A phenylalanine on one of the helices of the transcriptional regulator MntR is our landmark today. Leucines and an isoleucine extend it into a hydrophobic patch, with charged residues around the rim.

Here is the target: MGRHRLRHDVANRHDDRSAGTAVSELTGAARRAAAFRRMRDAQRTEVAEDYVELIGDLIAETGEARLTDLSEHLGVSHATAAKVVQRLQREGLVESRPYRSIFLTEDGAAVAAMSRDRHRIVHEFLRALGVSELNAEADAEGIEHHVSQETLDALARLTRKLAKS

And here is the starting design, a 70-residue minibinder: QDDEEEEEEIKALLIIMRKLMAYWRRRRRRGGGNDDHGHNYRAMRKSMNQLLKKLIKLLKKIRRERERER

Backbone model:
């Protein structure tokens, strides 16, 4: 079962019309729609990673994470935070009930750990270059979601080389 | 270590430079050219230029070390 796609939702059209010409024109529009959906999915993933990472931080630092804490730290409305938390619960990343502490599931903790590791790799590279702690933290936060694993591996290698100097 | 490893490192540095510049451009979006936050904007620009200089210096070091090994 695929994602919710507009093209897929026209299920009452099970015709075998896949003629080359019509496919060519629909492929162009479908390609643009797919690209837009991928961008939205990437933004949702980034938001999810930020939330689970923050939840993990709050639990480690204060013993609990509550919806109000997320709203305050992220600068979003209570309603916005609640919607994201509901989605994370549906995705199996958190356990949440109204007016109660939020907990990470095993999957949620894994996602938070991966996001934290990505942050650490970029941050340590910038520090090895001599960037101040404050700027390295801010710059790492600004780009960490936009670098591939291939890039992260190369940065980690460069960090080790800089440390040996 | 070899030409492929060096190419990956150079590529990663260029990618990081592009991502940082895009990130800083987004941070400037409200500041435009007519910004009353001059002090904060100037400090961000100085920090950006310093980091770009460090990245360029590292690129040059990688190239020099490769030339000496040949």
């Amino acid at each position: 079962m695929g994602r919710h796609r507009l093209r897929h939702d026209v299920a009452n059209r099970h015709d075998d019309r896949s003629a080359g010409t019509a496919v060519s024109e629909l492929t162009g529009a479908a390609r643009r729609a797919a690209a837009f959906r991928r961008m939205r999915d990437a933004q949702r993933t980034e938001v999810a990673e930020d939330y689970v990472e923050l939840i993990g931080d709050l639990i480690a630092e204060t013993g609990e994470a509550r919806l109000t804490d997320l709203s305050e730290h992220l600068g979003v409305s209570h309603a916005t935070a609640a919607k994201v938390v509901q989605r994370l619960q549906r995705e199996g990343l958190v356990e949440s009930r109204p007016y109660r502490s939020i907990f990470l599931t095993e999957d949620g903790a894994a996602v938070a750990a991966m996001s934290r590791d990505r942050h650490r790799i970029v941050h340590e590279f910038l520090r090895a270059l001599g960037v101040s702690e404050l700027n390295a933290e801010a710059d790492a936060e600004g780009i960490e979601h936009h670098v591939s694993q291939e890039t992260l591996d190369a940065l980690a290698r460069l960090t080790r080389k800089l440390a040996k100097s | 270590q070899d030409d492929e490893e060096e190419e990956e490192e150079i590529k990663a540095l260029l990618i990081i430079m592009r991502k940082l510049m895009a990130y800083w451009r987004r941070r400037r979006r409200r500041g435009g050219g007519n910004d009353d936050h001059g002090h904060n904007y100037r400090a961000m620009r100085k920090s950006m230029n310093q980091l770009l200089k460090k990245l360029i210096k590292l690129l040059k070091k990688i190239r020099r070390e490769r030339e000496r090994e040949r």

Every structure you will hear about came from a model, and every effect on binding was computed from those structures rather than measured.

The binder's first helix ran from target R157 and K161, across I143, to D139, while its second covered F125 and L129. A script chose substitutions in the binder, making each mutant from the best design so far, which I'll call the template.

## Mutant 1: S47M

We begin in helix 2, where S47 only grazed target N135. The S47M mutant was predicted to bind far less avidly than the template. It could not be placed on the target with confidence, so I can only suggest that methionine was too long for the space.

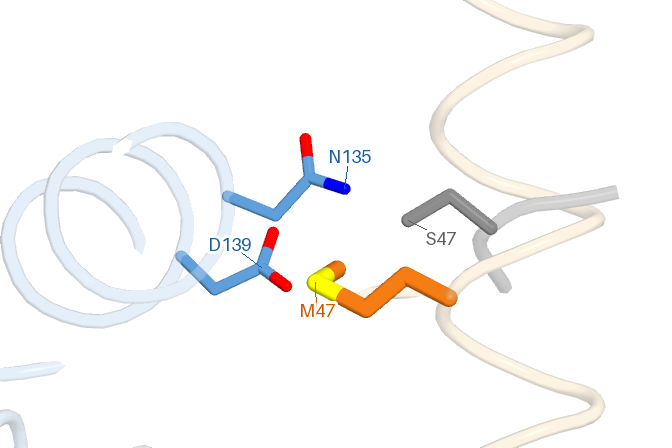
S47M is laid onto the template's pose near target N135 and D139, with the old side chain gray, the new one orange and target residues blue. Dashes in these pictures mark polar contacts in a single prediction; the text counts only contacts that most of the models share.

## Mutant 2: K19P

In helix 1, K19 rested against target I143 and H146. The prediction for K19P was a far worse binder. No reliable pose emerged. Proline lacks the backbone hydrogen that a helix needs, and probably distorted this one.

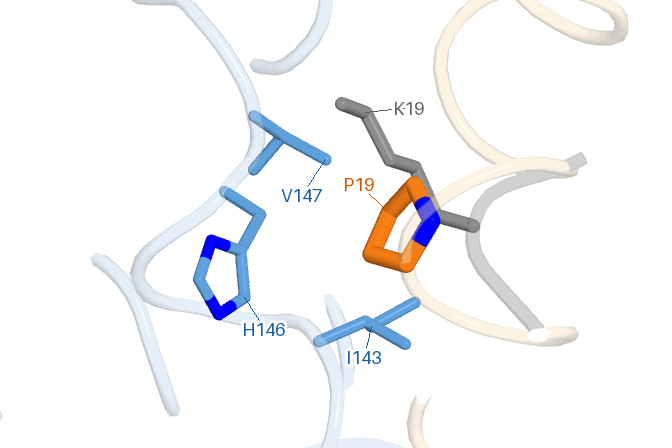
K19P is superimposed on the template's pose beside target I143, H146 and V147.

## Mutant 3: E8A

Binder E8 formed a salt bridge with target R157 but also sat near the negative E150. The computed effect of E8A on affinity was beneficial, and this became the template. Alanine just brushed target A154 and R157. Binder K19 and K54 gained hydrogen bonds to the target backbone at H146 and G130, while E5 lost its bridge to R157. Relieving the repulsion may have outweighed the lost bridges.

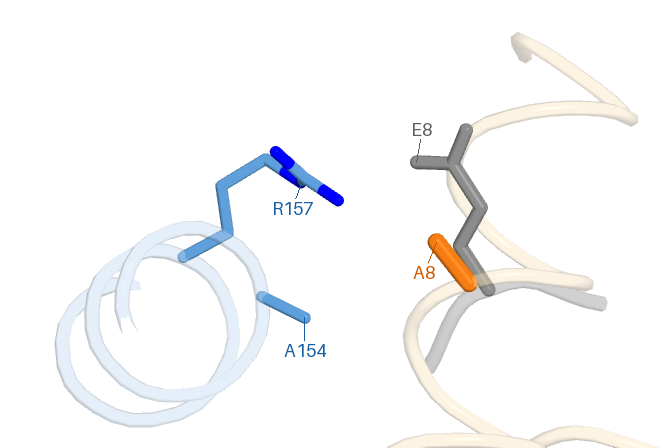
E8A is shown with target A154 and R157.

## Mutant 4: K11R

Binder K11 hardly reached target E150. Going by the model, K11R left binding about unchanged, and it was not kept. Arginine made a salt bridge with E150, but binder K19 lost its hydrogen bond to H146. Perhaps the two cancelled out.

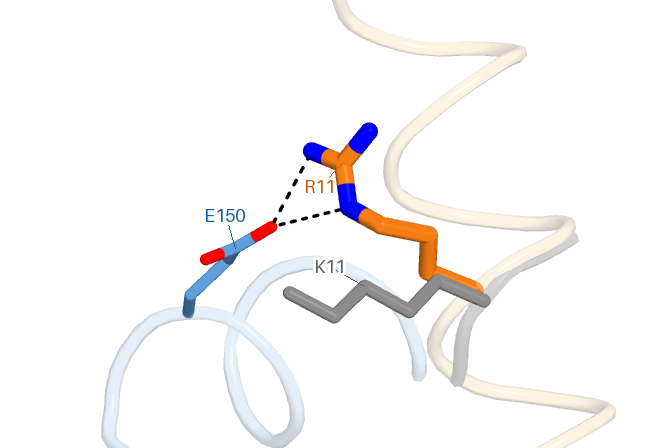
K11R is shown with target E150.

## Mutant 5: L13F

Binder L13 lay against our landmark, F125, and target L158. Predicted binding placed L13F far below the template. The model settled on no trustworthy pose. Both side chains are hydrophobic, so I suspect the larger, rigid ring did not fit.

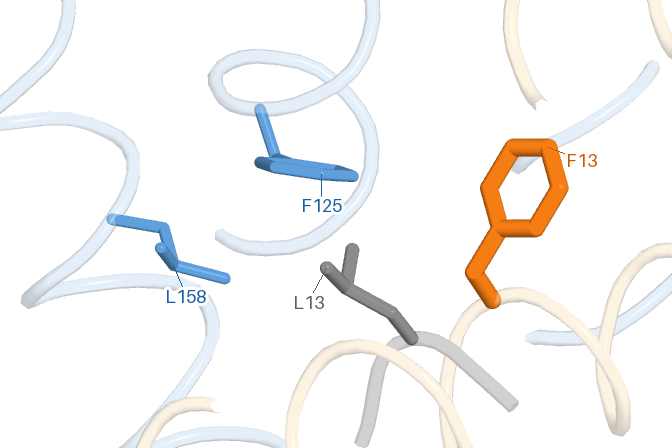
L13F is overlaid on the template's pose with target F125 and L158.

## Mutant 6: E5K/Y23N

Binder E5 leaned on target R157, while Y23 covered G142 and I143 and hydrogen-bonded to the backbone of A138. In E5K/Y23N versus the template, a large predicted advantage went to the template. K5 still touched R157, but N23 kept only G142. Losing the tyrosine's ring and hydroxyl seems the likelier cause, though neither substitution was tried alone.

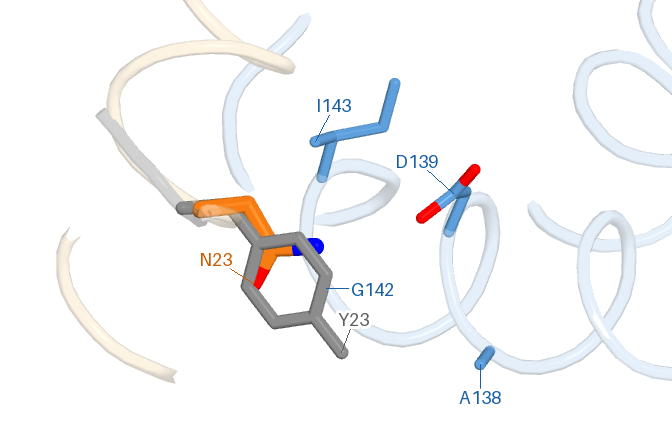
Y23N is shown with target A138, D139, G142 and I143.

## Mutant 7: K19L/M48R

Binder K19 lay on target I143 and H146, bonding to the latter's backbone, whereas M48 had no steady partner. The K19L/M48R mutant was expected to bind more avidly, and both substitutions joined E8A in the template. L19 kept the packing without the hydrogen bond, and R48 made no lasting contact. Leucine may suit that surface by covering it without burying a charge, but I cannot separate its contribution from the arginine's.

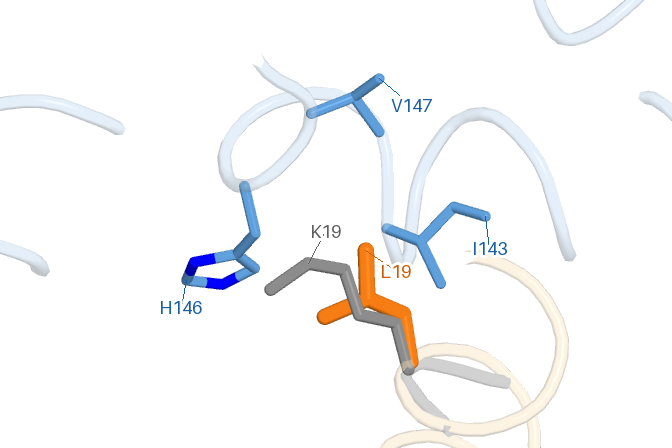
K19L is shown with target I143, H146 and V147.

## Mutant 8: L19I/L58Y

The new L19 touched target I143 and H146, and L58, in helix 2, touched F125 and L162. L19I/L58Y was modelled as a far worse binder. I19 kept its partners, but Y58 left F125 and lay against L129, L158 and L162. Binder I16, L20 and Y23 also lost contacts. The bulky tyrosine may have shifted the binder, although the branched isoleucine could have contributed.

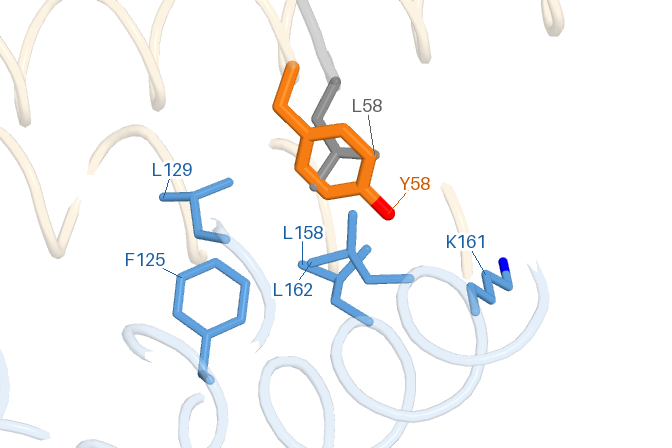
L58Y is shown with target F125, L129, L158 and L162.

## Mutant 9: E5A/A12G

Back in helix 1, E5 rested on target R157 and A12 on T151. Essentially no effect on affinity was expected from E5A/A12G, so the template stood. A5 still reached R157, while G12 scarcely met T151. That methyl group's contact was apparently modest in value.

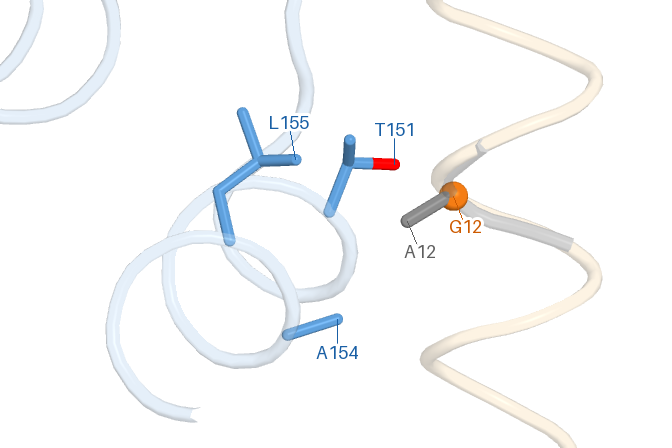
A12G is shown with target T151, A154 and L155.

## Mutant 10: W24I

Binder W24 both pressed against target D139 and hydrogen-bonded to it. My reading of the prediction was that W24I greatly weakened binding. I24 held no steady contact, neighbouring Y23 lost target A138 and I143, and I16 lost T151. Isoleucine has neither the indole's reach nor its hydrogen-bond donor, which probably helped seat this helix.

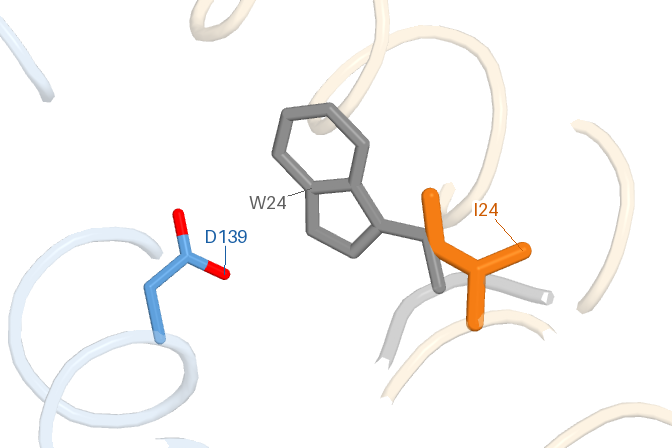
W24I is shown with target D139.

## Mutant 11: L13V

Now we return to binder L13, against target F125 and L158. The calculation placed L13V about level with the template, which stayed. V13 only skimmed L158, and binder I16 and L58 lost some packing. However, I62 settled onto L158 and E5 regained its bridge to R157. A smaller residue here seemingly left a gap the binder could compensate for.

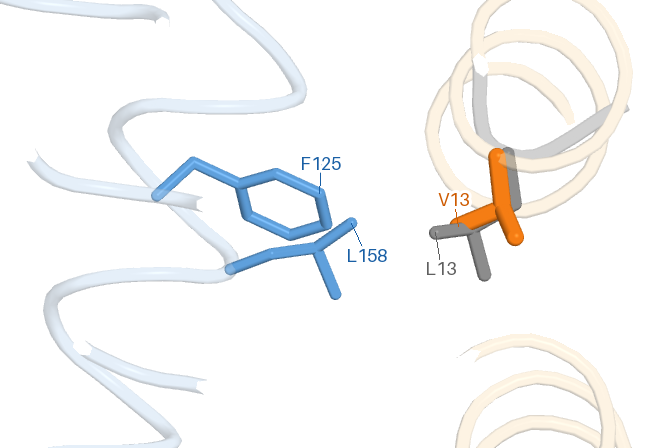
L13V is shown with target F125 and L158.

## Mutant 12: E6L

Binder E6 had no regular contact with the target. E6L versus the template was a predicted tie, and it was not carried forward. L6 grazed target K161, and binder I62 met L158. The leucine was presumably too peripheral to bury much surface.

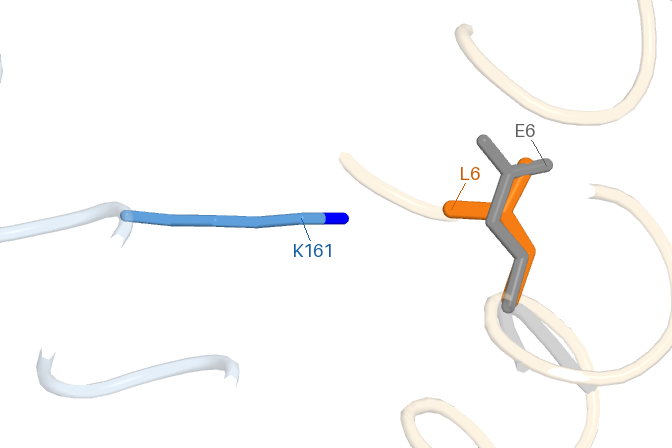
E6L is shown with target K161.

## Mutant 13: E5A/I62V

Binder E5 lay along target R157, and I62 just reached L158. The E5A/I62V mutant was predicted to bind much as the template did, and was set aside. Both new residues touched those partners lightly, and binder E65 gained a salt bridge with K161. Trimming these edge positions appeared to cost little.

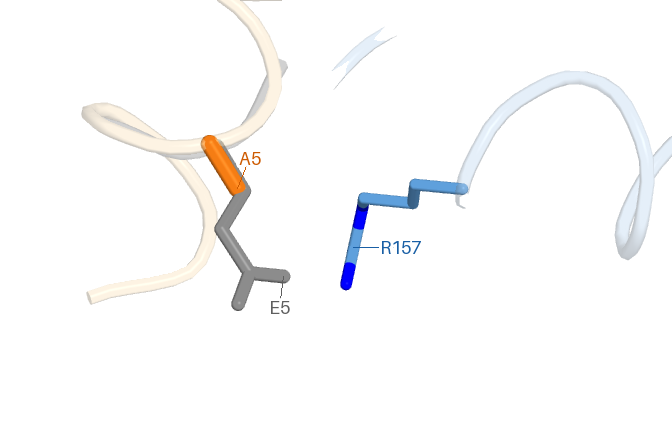
E5A is shown with target R157.

## Mutant 14: E9D/H39E

Binder E9 formed salt bridges with target R157 and K161 and touched L158, while H39 had no steady partner. E9D/H39E was probably neutral, by the model's account, and the template remained. D9 kept all those contacts, E39 made none that lasted, and E5 bridged to R157 again. The shorter acid evidently still reached the positive pair.

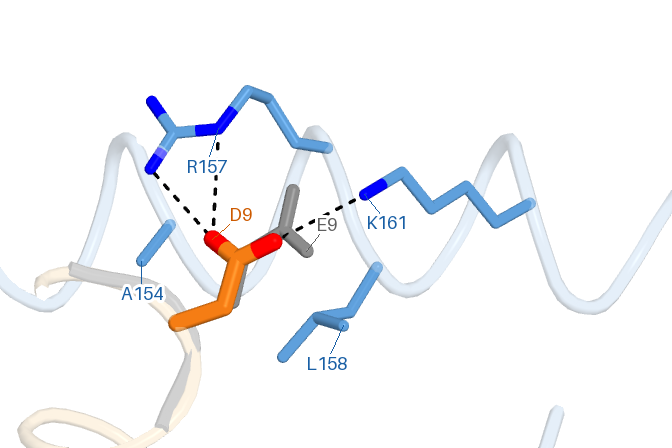
E9D is shown with target A154, R157, L158 and K161.

## Mutant 15: I16Y

Binder I16 nestled among target I143, T151 and L155. The computed effect of I16Y on affinity was severely detrimental. There was no dependable pose to inspect, but a large ring with a polar tip would plausibly overfill this mostly hydrophobic pocket.

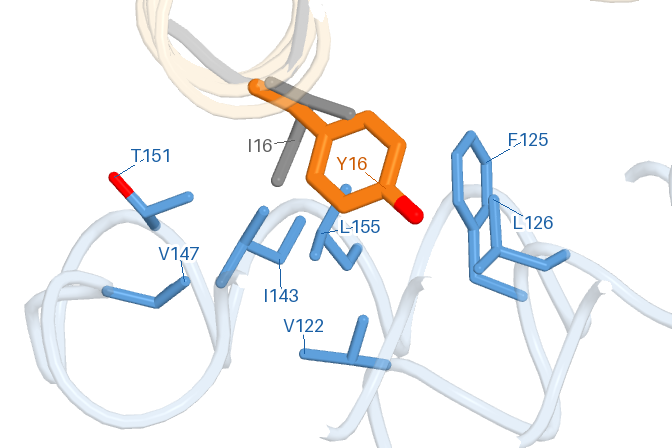
I16Y is laid onto the template's pose among target residues including F125, I143, T151 and L155.

## Mutant 16: E9F/L13H

Recall that binder E9 paired with target R157 and K161, and L13 lay on F125 and L158. Judging from the model, E9F/L13H weakened binding sharply. Its placement was uncertain. Phenylalanine cannot form salt bridges, and histidine brings a polar ring to a greasy surface, so either could have been responsible.

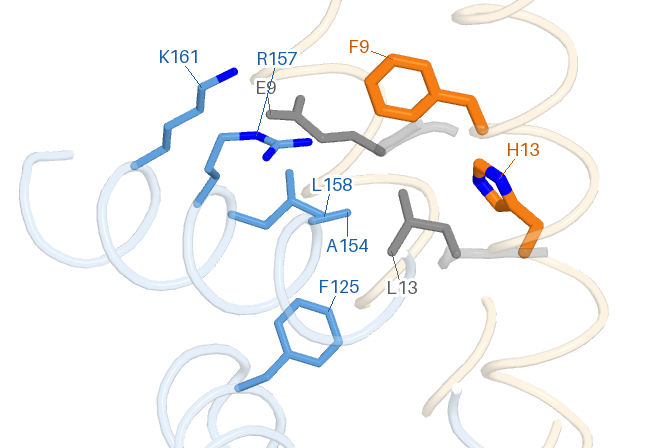
E9F/L13H is superimposed on the template's pose with target F125, R157, L158 and K161.

## Mutant 17: E5R

Here E5, resting on target R157, was changed alone. Computed binding put E5R roughly level with the template, which was retained. R5 still lay against R157 despite their like charges. Water at this edge may have softened the repulsion.

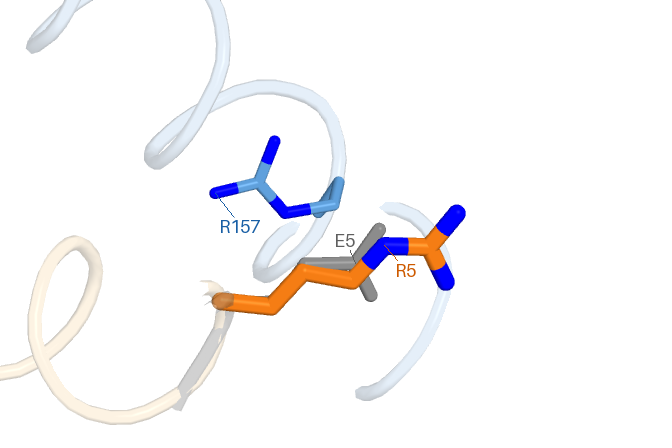
E5R is shown with target R157.

## Mutant 18: E5Q/L55M

Binder E5 touched target R157, and L55, in helix 2, covered F125 and L129. E5Q/L55M against the template was a draw in predicted binding, and was not adopted. Both residues kept their partners, and binder L51 also reached L129. Flexible, hydrophobic methionine probably filled much the same space as leucine.

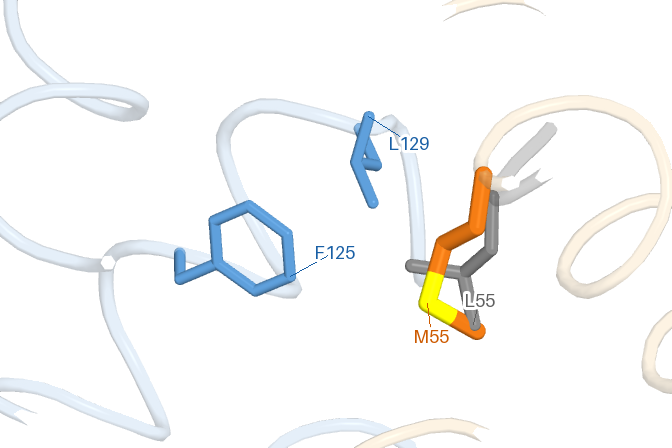
L55M is shown with target F125 and L129.

## What MntR wants from a binder

The best design overall was E8A/K19L/M48R, predicted to bind far better than the start, with a confidently modelled interface.

Here is its sequence: QDDEEEEAEIKALLIIMRLLMAYWRRRRRRGGGNDDHGHNYRAMRKSRNQLLKKLIKLLKKIRRERERER

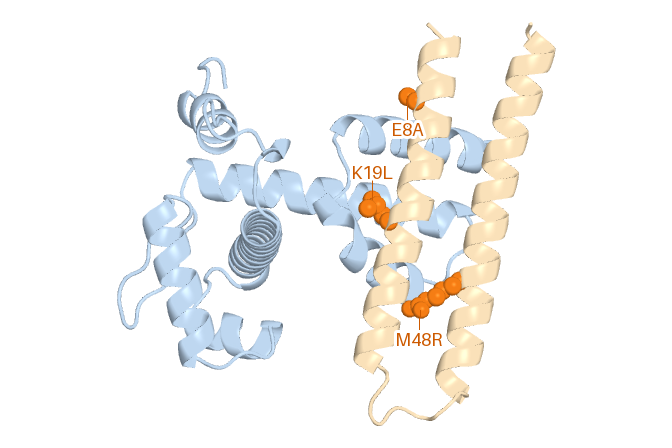
The whole final complex shows the target in pale blue and the binder in pale orange, with the E8A/K19L/M48R side chains as orange spheres.

So what should you take home? The predictions favored an aliphatic core: binder L13 on target F125 and L158, I16, L19 and L20 around I143, and L51, L55 and L58 over L126, L129 and F125. Valine at 13 and methionine at 55 were tolerated.

At one end of that core, they favored hydrogen-bonding aromatics, Y23 and W24, against target A138 and D139. At the other, they favored alanine over glutamate at binder position 8, near target E150, and accepted either acid at 9, facing R157 and K161. Position 5 took varied side chains, and an extra salt bridge at the rim brought no clear predicted gain.

The predictions argued against large rings at binder positions 13 and 16, proline at 19, isoleucine at 24 and methionine at 47. Tyrosine at 58, isoleucine at 19, and the loss of Y23 or the acid at 9 also deserve caution, though each was seen only alongside another substitution.